# Reading a minibinder interface on a universal stress protein

The target is a universal stress protein from Salinicola, possibly one domain of the full protein. The binder is a 65-residue minibinder.

Target sequence: MTQTYLVGVDGSEGSARAARFAAERAKTMPAKLVVLYVIDWSPYKIYTAQEADSRSADRKREMAEVDTRIMQPLLAGLMQEGADVSGEIRYGHPSRLLIDYAKEISADEIYVGRQGRSPLNLIFGSTTSHLVQVSPIPVMVVP

Starting binder: SNPDNIKDKDLQEIKKKYPDVKGAAPYKDLNGKDRLVIVSSSKKALEEIVKQYKDNVKVFFVPKQ

This is the structural model for those sequences.
């Protein structure tokens, strides 16, 4: 019976370390590793027309960068290490989506990084904090 | 979730046809489109894979040691 591990990533060094750790464990178990990148954008913010246009362009640029700068190189690197991996990029609230997606794929474990030193430390740290409080399956927090 | 869907069949066919492929990983982009990441030491295999899957694939060449 092959297990499935889920790792949440956000492009930070810490999330990359969590993905490599999960991949190493998945390779030896064996397990399949699913890499989920969550884009946390608010879809209902009210902006002026000018602000809305600028934010839409920024969002499109960020989405394209996630594919080319984050997901594709990460999967390639994990595969070069011998891991059986797949991925998904989704829009949503990070901790809720990780839990819901883990149920969707019947994941056995969730891997996330600890709070890092990036400008987004608070956001990523709150994802980890929420997961450890509410996750129905084991959560591995990787330093 | 069903890990044995058509994407798994495509991956098995690629690995069978191109034994120098070190890895093939599917992923779903933000629009729900199936994308494929391939790692191989064979430029010929990567060229044929790109021809078949076009914009749905990203290839990485990794030379043999």
């Amino acid at each position: 019976m092959t297990q499935t591990y889920l790792v949440g990533v956000d492009g930070s060094e810490g999330s990359a370390r969590a993905a490599r750790f999960a991949a190493e464990r998945a390779k030896t178990m064996p397990a399949k590793l699913v890499v989920l990148y969550v884009i946390d954008w608010s879809p209902y913010k009210i902006y002026t027309a000018q602000e809305a246009d600028s934010r839409s362009a920024d969002r499109k640029r960020e989405m394209a960068e996630v594919d080319t700068r984050i997901m594709q190189p990460l999967l390639a690197g994990l595969m070069q290490e011998g891991a059986d991996v797949s991925g998904e990029i989704r829009y949503g609230h990070p901790s809720r989506l990780l839990i819901d997606y883990a149920k969707e794929i019947s994941a056995d474990e969730i891997y996330v990084g600890r709070q890092g030193r990036s400008p987004l430390n608070l956001i990523f740290g709150s994802t980890t904090s929420h997961l450890v409080q509410v996750s129905p399956i084991p959560v591995m927090v990787v330093p | 979730s069903n890990p044995d869907n058509i994407k798994d069949k495509d991956l098995q066919e690629i690995k069978k046809k191109y034994p120098d492929v070190k890895g093939a990983a599917p992923y779903k982009d933000l629009n729900g489109k199936d994308r494929l990441v391939i790692v191989s030491s064979s430029k010929k295999a990567l060229e044929e894979i790109v021809k078949q899957y076009k914009d749905n694939v990203k290839v990485f060449f990794v030379p043999k040691q």

The site has a helical part, including target M63, D67, M71, Q72, P73, L75, A76, M79 and Q80, and a strand part, including target I39, V85 through I89, and Y91. The binder's first strand pairs with the target's backbone at G87 and I89. The loop that follows lies near target M63 and Y91, and the binder's second and third strands face the helical surface.

All structures and binding outcomes here are computed, and none is measured. Each trial mutates the incumbent, the best design so far, and is compared with it.

## The loop and the paired strand

Trial 1. Does D8E/L30A/I38V leave predicted binding better or worse than in the starting design?

Result: Better, and this variant becomes the incumbent. In the binder's loop, L30 lies against target I39, M63, I89, R90 and Y91. The smaller A30 keeps M63, I89 and Y91 and gives up the others. Binder position 8, in the first helix, has no lasting target contact with either side chain, and position 38, in the second strand, only grazes target M79. A smaller residue may let the loop settle more easily, but the gain cannot be assigned to any one of the three mutations.

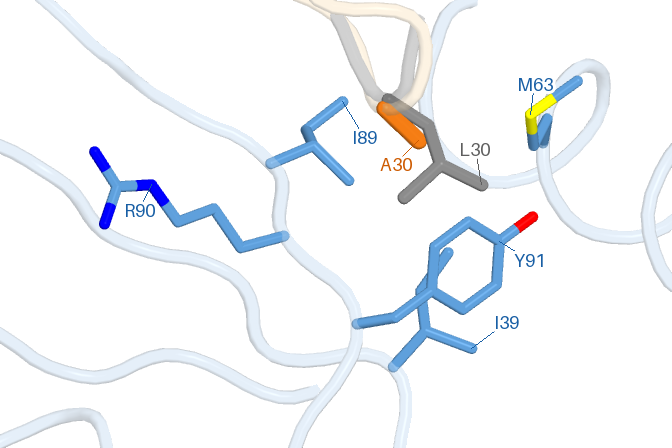
L30A beside target I39, M63, I89, R90 and Y91, with the old side chain in gray, the new one in orange and target residues in blue. In every panel, a dashed line is a polar contact in that particular model; the discussion ignores those that don't recur across predictions.

Trial 2. Is the P26K variant predicted to retain, exceed or fall short of the incumbent's binding?

Result: It exceeds it in the model, so K26 is carried forward along with the first three mutations. In the binder's first strand, P26 rests on target S86 and makes a backbone hydrogen bond with G87. K26 keeps the bond and loses the S86 contact, while binder A25 and V37 lose contact with target L75. These losses do not explain a gain. Proline is generally a poor fit in strands, so removing it may help the backbone pair with the target.

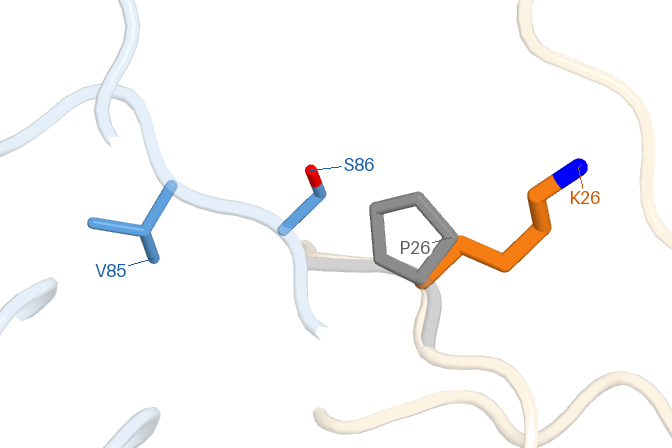
P26K near target V85 and S86.

## Side chains facing the helical surface

Trial 3. Is the V37I variant expected to bind more tightly or more loosely than the incumbent?

Result: More loosely, by prediction. V37, in the binder's second strand, sits against target Q72, A76 and M79, and isoleucine touches the same residues. The contacts offer no explanation, though the extra carbon may crowd a space that valine already fills.

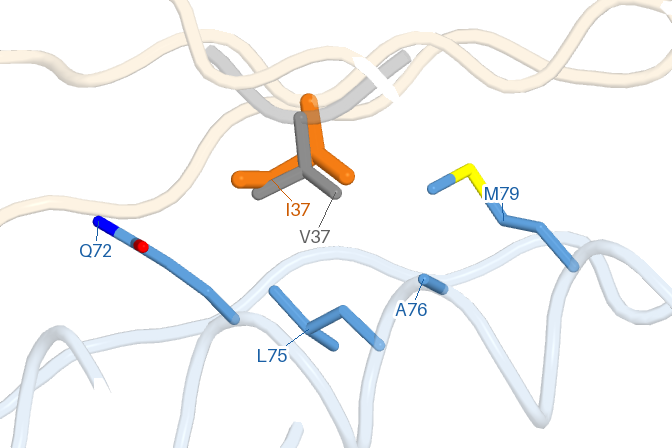
V37I with target Q72, L75, A76 and M79.

Trial 4. Would you expect Y27K to loosen the binder's hold on the target?

Result: Yes, the predicted hold is far looser. Y27, in the binder's first strand, lies between the target's helix and strand, against D67, M71, Q72, L75, G87 and I89, and hydrogen-bonds to D67 and Q72. The lysine variant cannot be placed reliably, so its contacts are unknown. A flexible, charged chain is probably a poor substitute for a ring in this largely nonpolar groove.

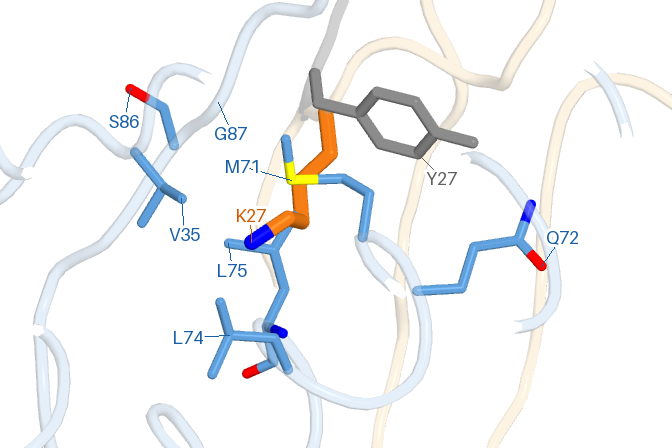
Y27K, with the variant overlaid on the earlier design's pose, among target V35, M71, Q72, L74, L75, S86 and G87.

Trial 5. Does K22I/K26R/A30P compromise predicted binding relative to the incumbent?

Result: No, it roughly matches it, and the incumbent stays. Binder position 22, in the first strand, only brushes target M79 and Q80 before and after. R26 keeps the backbone bond to target G87, and P30 touches target M63, I89 and Y91 as alanine does. Binder D29 no longer sits close to the like-charged target D67, with no clear net benefit. These positions seem to allow some variety, although opposing effects could cancel.

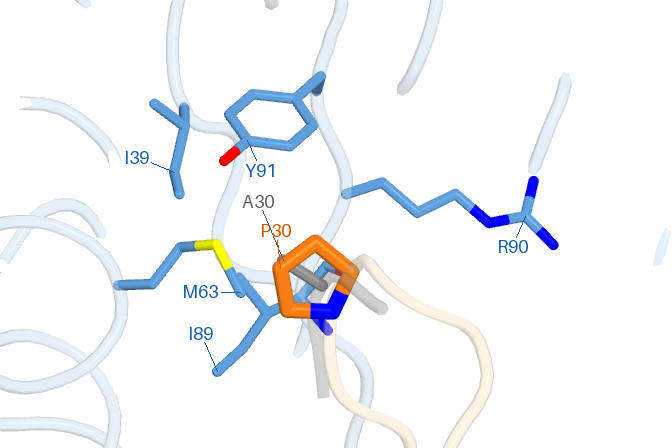
A30P beside target I39, M63, I89, R90 and Y91.

Trial 6. Is predicted binding preserved, improved or reduced following Y27I?

Result: Reduced. Isoleucine still lies against target M71, Q72, L75, G87 and I89, but it no longer reaches D67 and cannot make tyrosine's hydrogen bonds. Nearby, binder D29 meets target M63, and A30 trades its packing on target I89 for a backbone bond to it and contact with R90. These shifts do not compensate, which suggests that nonpolar bulk supplies only part of what the groove needs.

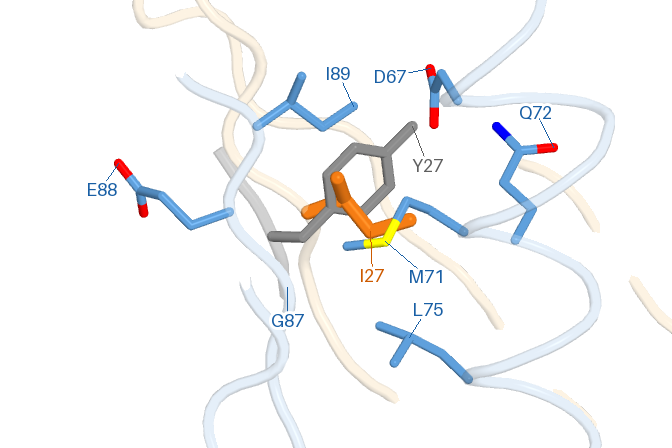
Y27I among target D67, M71, Q72, L75, G87, E88 and I89.

Trial 7. Does A25T/K26R/Y27F leave predicted binding better or worse than the incumbent's?

Result: Worse. All three mutations lie in the binder's first strand. A25 rests on target M79 and V85, whereas T25 rests on L75 and M79 and hydrogen-bonds to the V85 backbone. R26 keeps its backbone pairing, and binder N31 gains contact with target M63. F27 touches everything tyrosine does but has no hydroxyl to bond with target D67 and Q72. That loss is a plausible cause, though this trial does not isolate it.

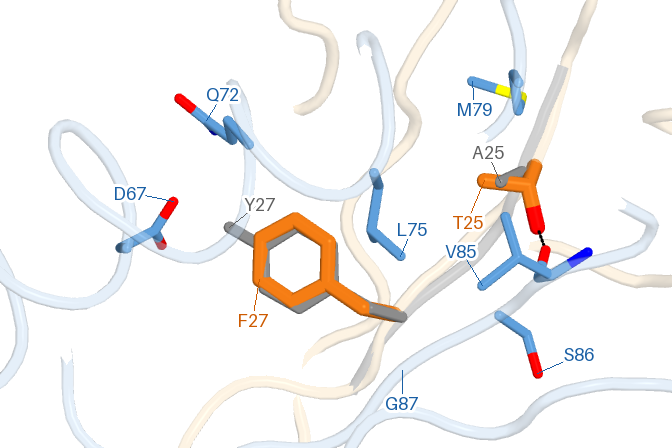
Y27F and A25T with target D67, Q72, L75, M79, V85, S86 and G87.

Trial 8. Is the V37S variant predicted to retain, exceed or fall short of the incumbent's binding?

Result: It falls far short in the model. Where valine sits snugly against target Q72, A76 and M79, serine only skims Q72, L75 and M79. New contacts from binder A30 to the target I89 backbone, and from binder N31 to target M63, do not offset this. Taken with V37I, the outcome points to a spot that needs a nonpolar side chain of just about valine's size.

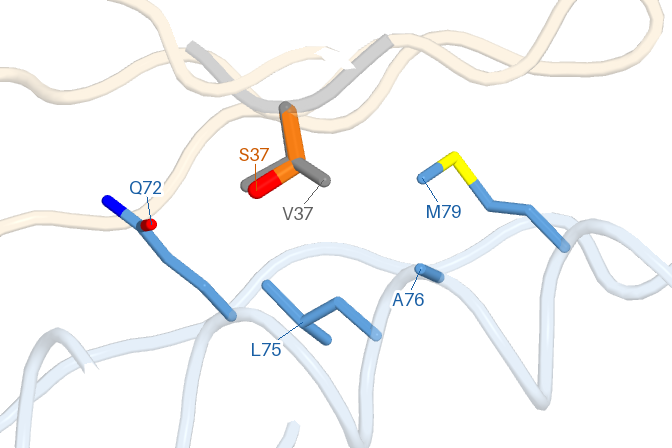
V37S with target Q72, L75, A76 and M79.

## The third strand and its neighbors

Trial 9. Is the N31A/R35F/F60N variant expected to bind more tightly or more loosely than the incumbent?

Result: Far more loosely, by prediction. F60, in the binder's third strand, covers target Q72, P73 and A76, while asparagine reaches only A76. In the second strand, R35F removes a salt bridge to target D67, although binder K58 forms one instead. Binder Y27 also loses its bond and packing with target Q72. Loop position 31 only grazes target M63 either way. Thinner coverage around Q72 may matter, but several things change at once.

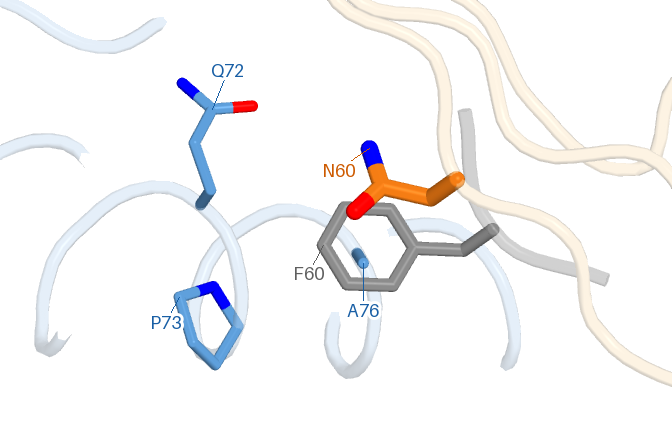
F60N facing target Q72, P73 and A76.

Trial 10. Would you expect K28S/R35E/F60Y to loosen the binder's hold?

Result: Yes, the predicted hold is much looser, and no dependable pose emerges. In the incumbent, binder K28 pairs its backbone with target G87 and I89 and lies against E88. Serine would shorten that side chain and remove its charge. E35 would put an acid where arginine pairs with target D67, and Y60 would add a hydroxyl to the ring over target P73. Charge repulsion is a reasonable suspect, but the cause remains unresolved.

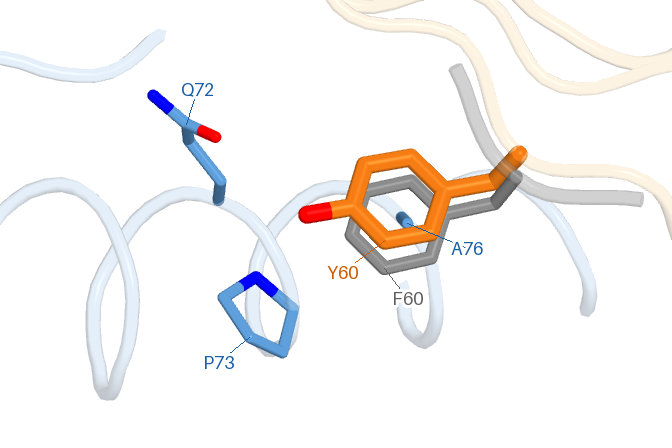
F60Y with target Q72, P73 and A76.

Trial 11. Does A25S/N31Q/V39F compromise predicted binding?

Result: Yes, severely. Binder S25 keeps target M79 and replaces packing on V85 with a hydrogen bond to its backbone. Q31 makes fuller contact with target M63. In the binder's second strand, V39 touches target A76, M79 and Q80, but F39 loses A76, and binder V62 loses Q80. The large ring may hold this end of the sheet away from the helix, although the other mutations could contribute.

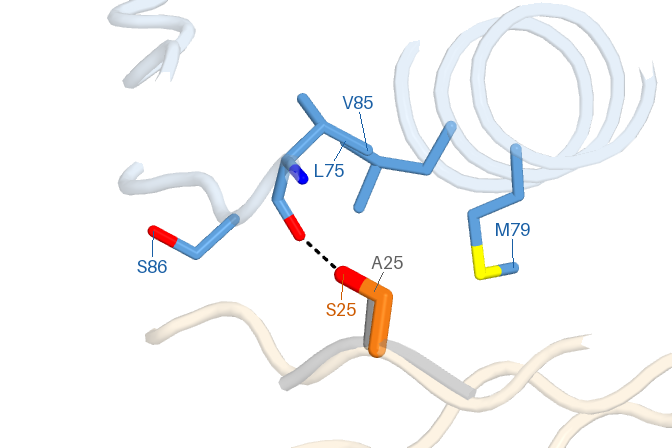
A25S near target L75, M79, V85 and S86.

Trial 12. Is predicted binding preserved, improved or reduced following A24M/K26I/F60M?

Result: Greatly reduced. In the binder's first strand, position 24 remains at the fringe of target M79, and I26 keeps the backbone bond to target G87. The clearest change is at binder position 60, where methionine keeps target A76 but loses Q72 and P73. A flexible chain may cover this patch less well than a flat ring, though the mutation is not tested alone.

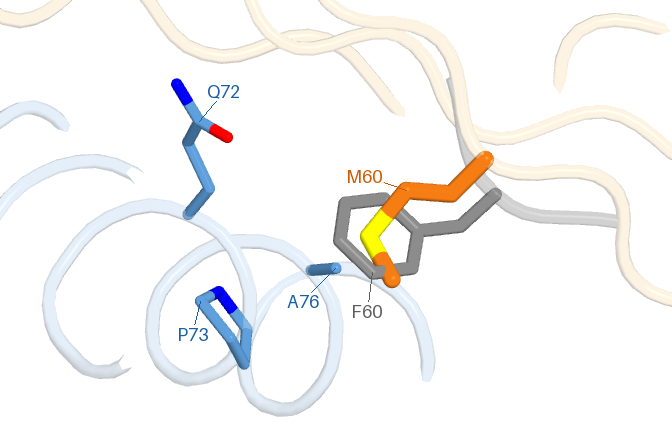
F60M facing target Q72, P73 and A76.

Trial 13. Does Y27S/K28R/F60H leave predicted binding better or worse than the incumbent's?

Result: Worse. Binder S27 hydrogen-bonds to target Q72 but gives up the D67 bond and all of tyrosine's packing. R28 makes the same contacts as lysine. H60 touches target Q72 and A76 and adds a hydrogen bond to Q72, but misses P73. The loop gains contacts with target M63, I89 and R90, while binder A25 loses target V85 and binder V37 loses target Q72. The new polar contacts apparently cannot replace the lost packing.

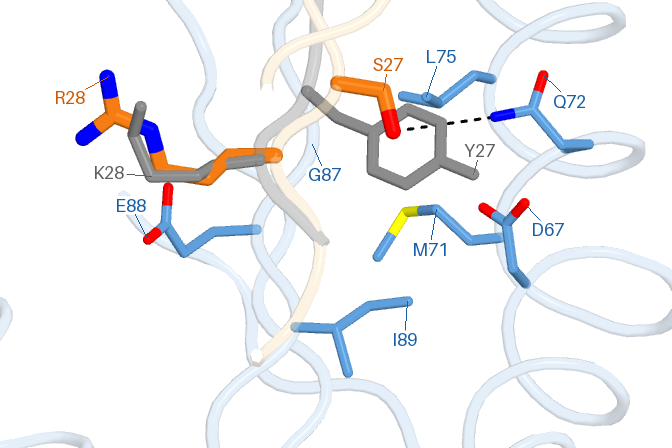
Y27S and K28R among target D67, M71, Q72, L75, G87, E88 and I89.

## Packing along the groove and its flanks

Trial 14. Is the A25I/A30V/V39T variant predicted to retain, exceed or fall short of the incumbent's binding?

Result: It falls well short in the model. Binder I25 adds target L75 to its contacts with M79 and V85. V30 reaches target I39 and R90 in addition to M63, I89 and Y91, as the original leucine does. Binder T39 keeps target A76 and M79 but loses Q80. Crowding at 25 or 30, or the added polarity at 39, could be responsible. Touching more of the target does not guarantee a better fit.

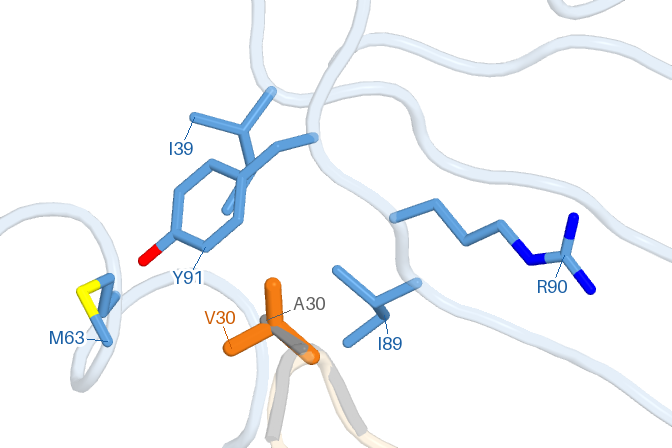
A30V beside target I39, M63, I89, R90 and Y91.

Trial 15. Is the Y27W variant expected to bind more tightly or more loosely than the incumbent?

Result: Much more loosely, by prediction. Tryptophan touches the same target residues as tyrosine and keeps the hydrogen bond to D67, but loses the one to Q72. Binder V37 also shifts from target Q72 to L75. The lost bond alone seems insufficient, since Y27I loses both and suffers less. The larger ring may also disturb the fit around it.

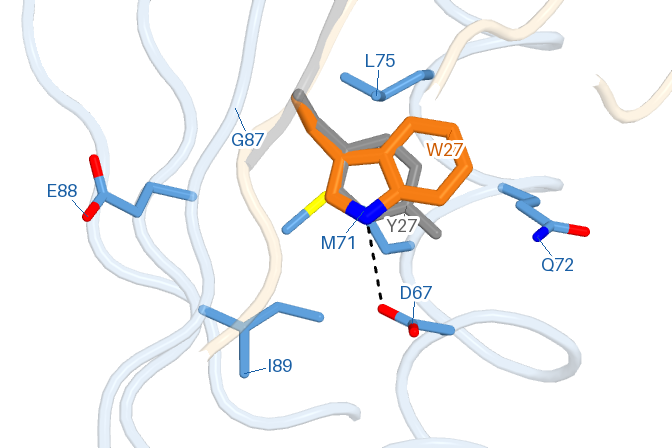
Y27W among target D67, M71, Q72, L75, G87, E88 and I89.

Trial 16. Would you expect K26E/Y27F/V62F to loosen the binder's hold?

Result: Yes, the predicted hold is far looser. Binder E26 keeps the backbone bond to target G87 while reversing the side chain's charge. F27 stays in the groove and picks up target E88, but lacks both hydrogen bonds and loses contact with Q72, as does binder V37. In the third strand, F62 adds target A76 to valine's contact with Q80. Weaker engagement of Q72 is a possible cause, but the three effects cannot be separated.

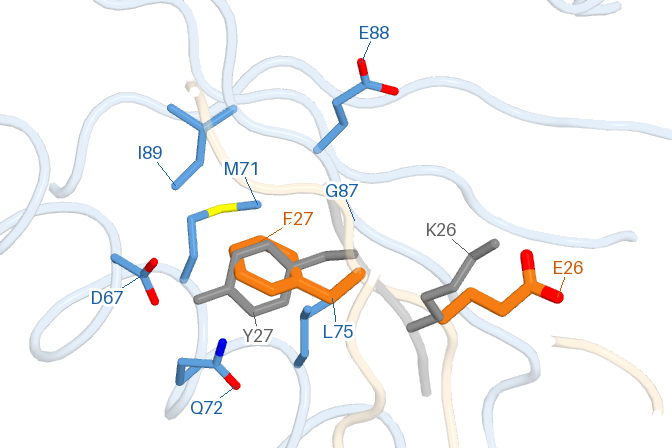
Y27F and K26E with target D67, M71, Q72, L75, G87, E88 and I89.

## What the target wants from a binder

The best design overall comes from trial 2. It carries D8E/P26K/L30A/I38V, has a confidently modelled interface and is predicted to bind far better than the start.

Final binder: SNPDNIKEKDLQEIKKKYPDVKGAAKYKDANGKDRLVVVSSSKKALEEIVKQYKDNVKVFFVPKQ

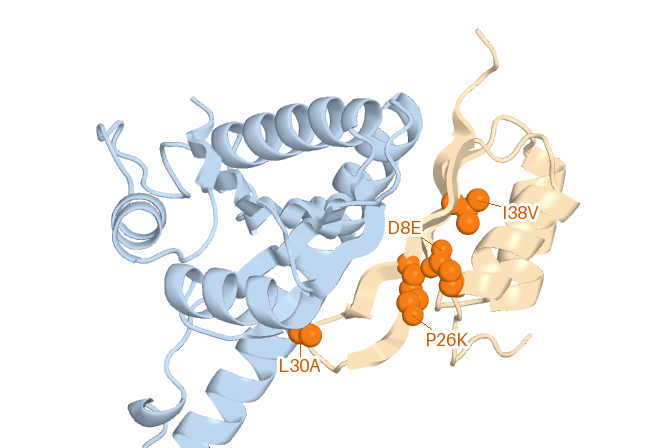
The whole final complex, with the target in pale blue, the binder in pale orange and the side chains that differ from the start as orange spheres.

The predictions favor a binder strand that pairs with target G87 and I89 through positions 26 and 28, with lysine preferred to proline at 26. Between them they favor tyrosine at 27, which both fills the groove and hydrogen-bonds to target D67 and Q72. At binder position 37 they favor valine, with both a larger nonpolar residue and a smaller polar one faring worse. These preferences rest on single mutations.

The evidence elsewhere comes from combined mutations and is less certain. It favors keeping binder F60 over target Q72, P73 and A76, and binder R35 beside target D67. It also favors compact nonpolar residues at the flanks: alanine at binder positions 25 and 30, with proline apparently tolerated at 30, and valine at 39 and 62. The changes to avoid are those that add bulk where the fit is already close, replace nonpolar packing with small polar side chains, or bring more negative charge toward target D67.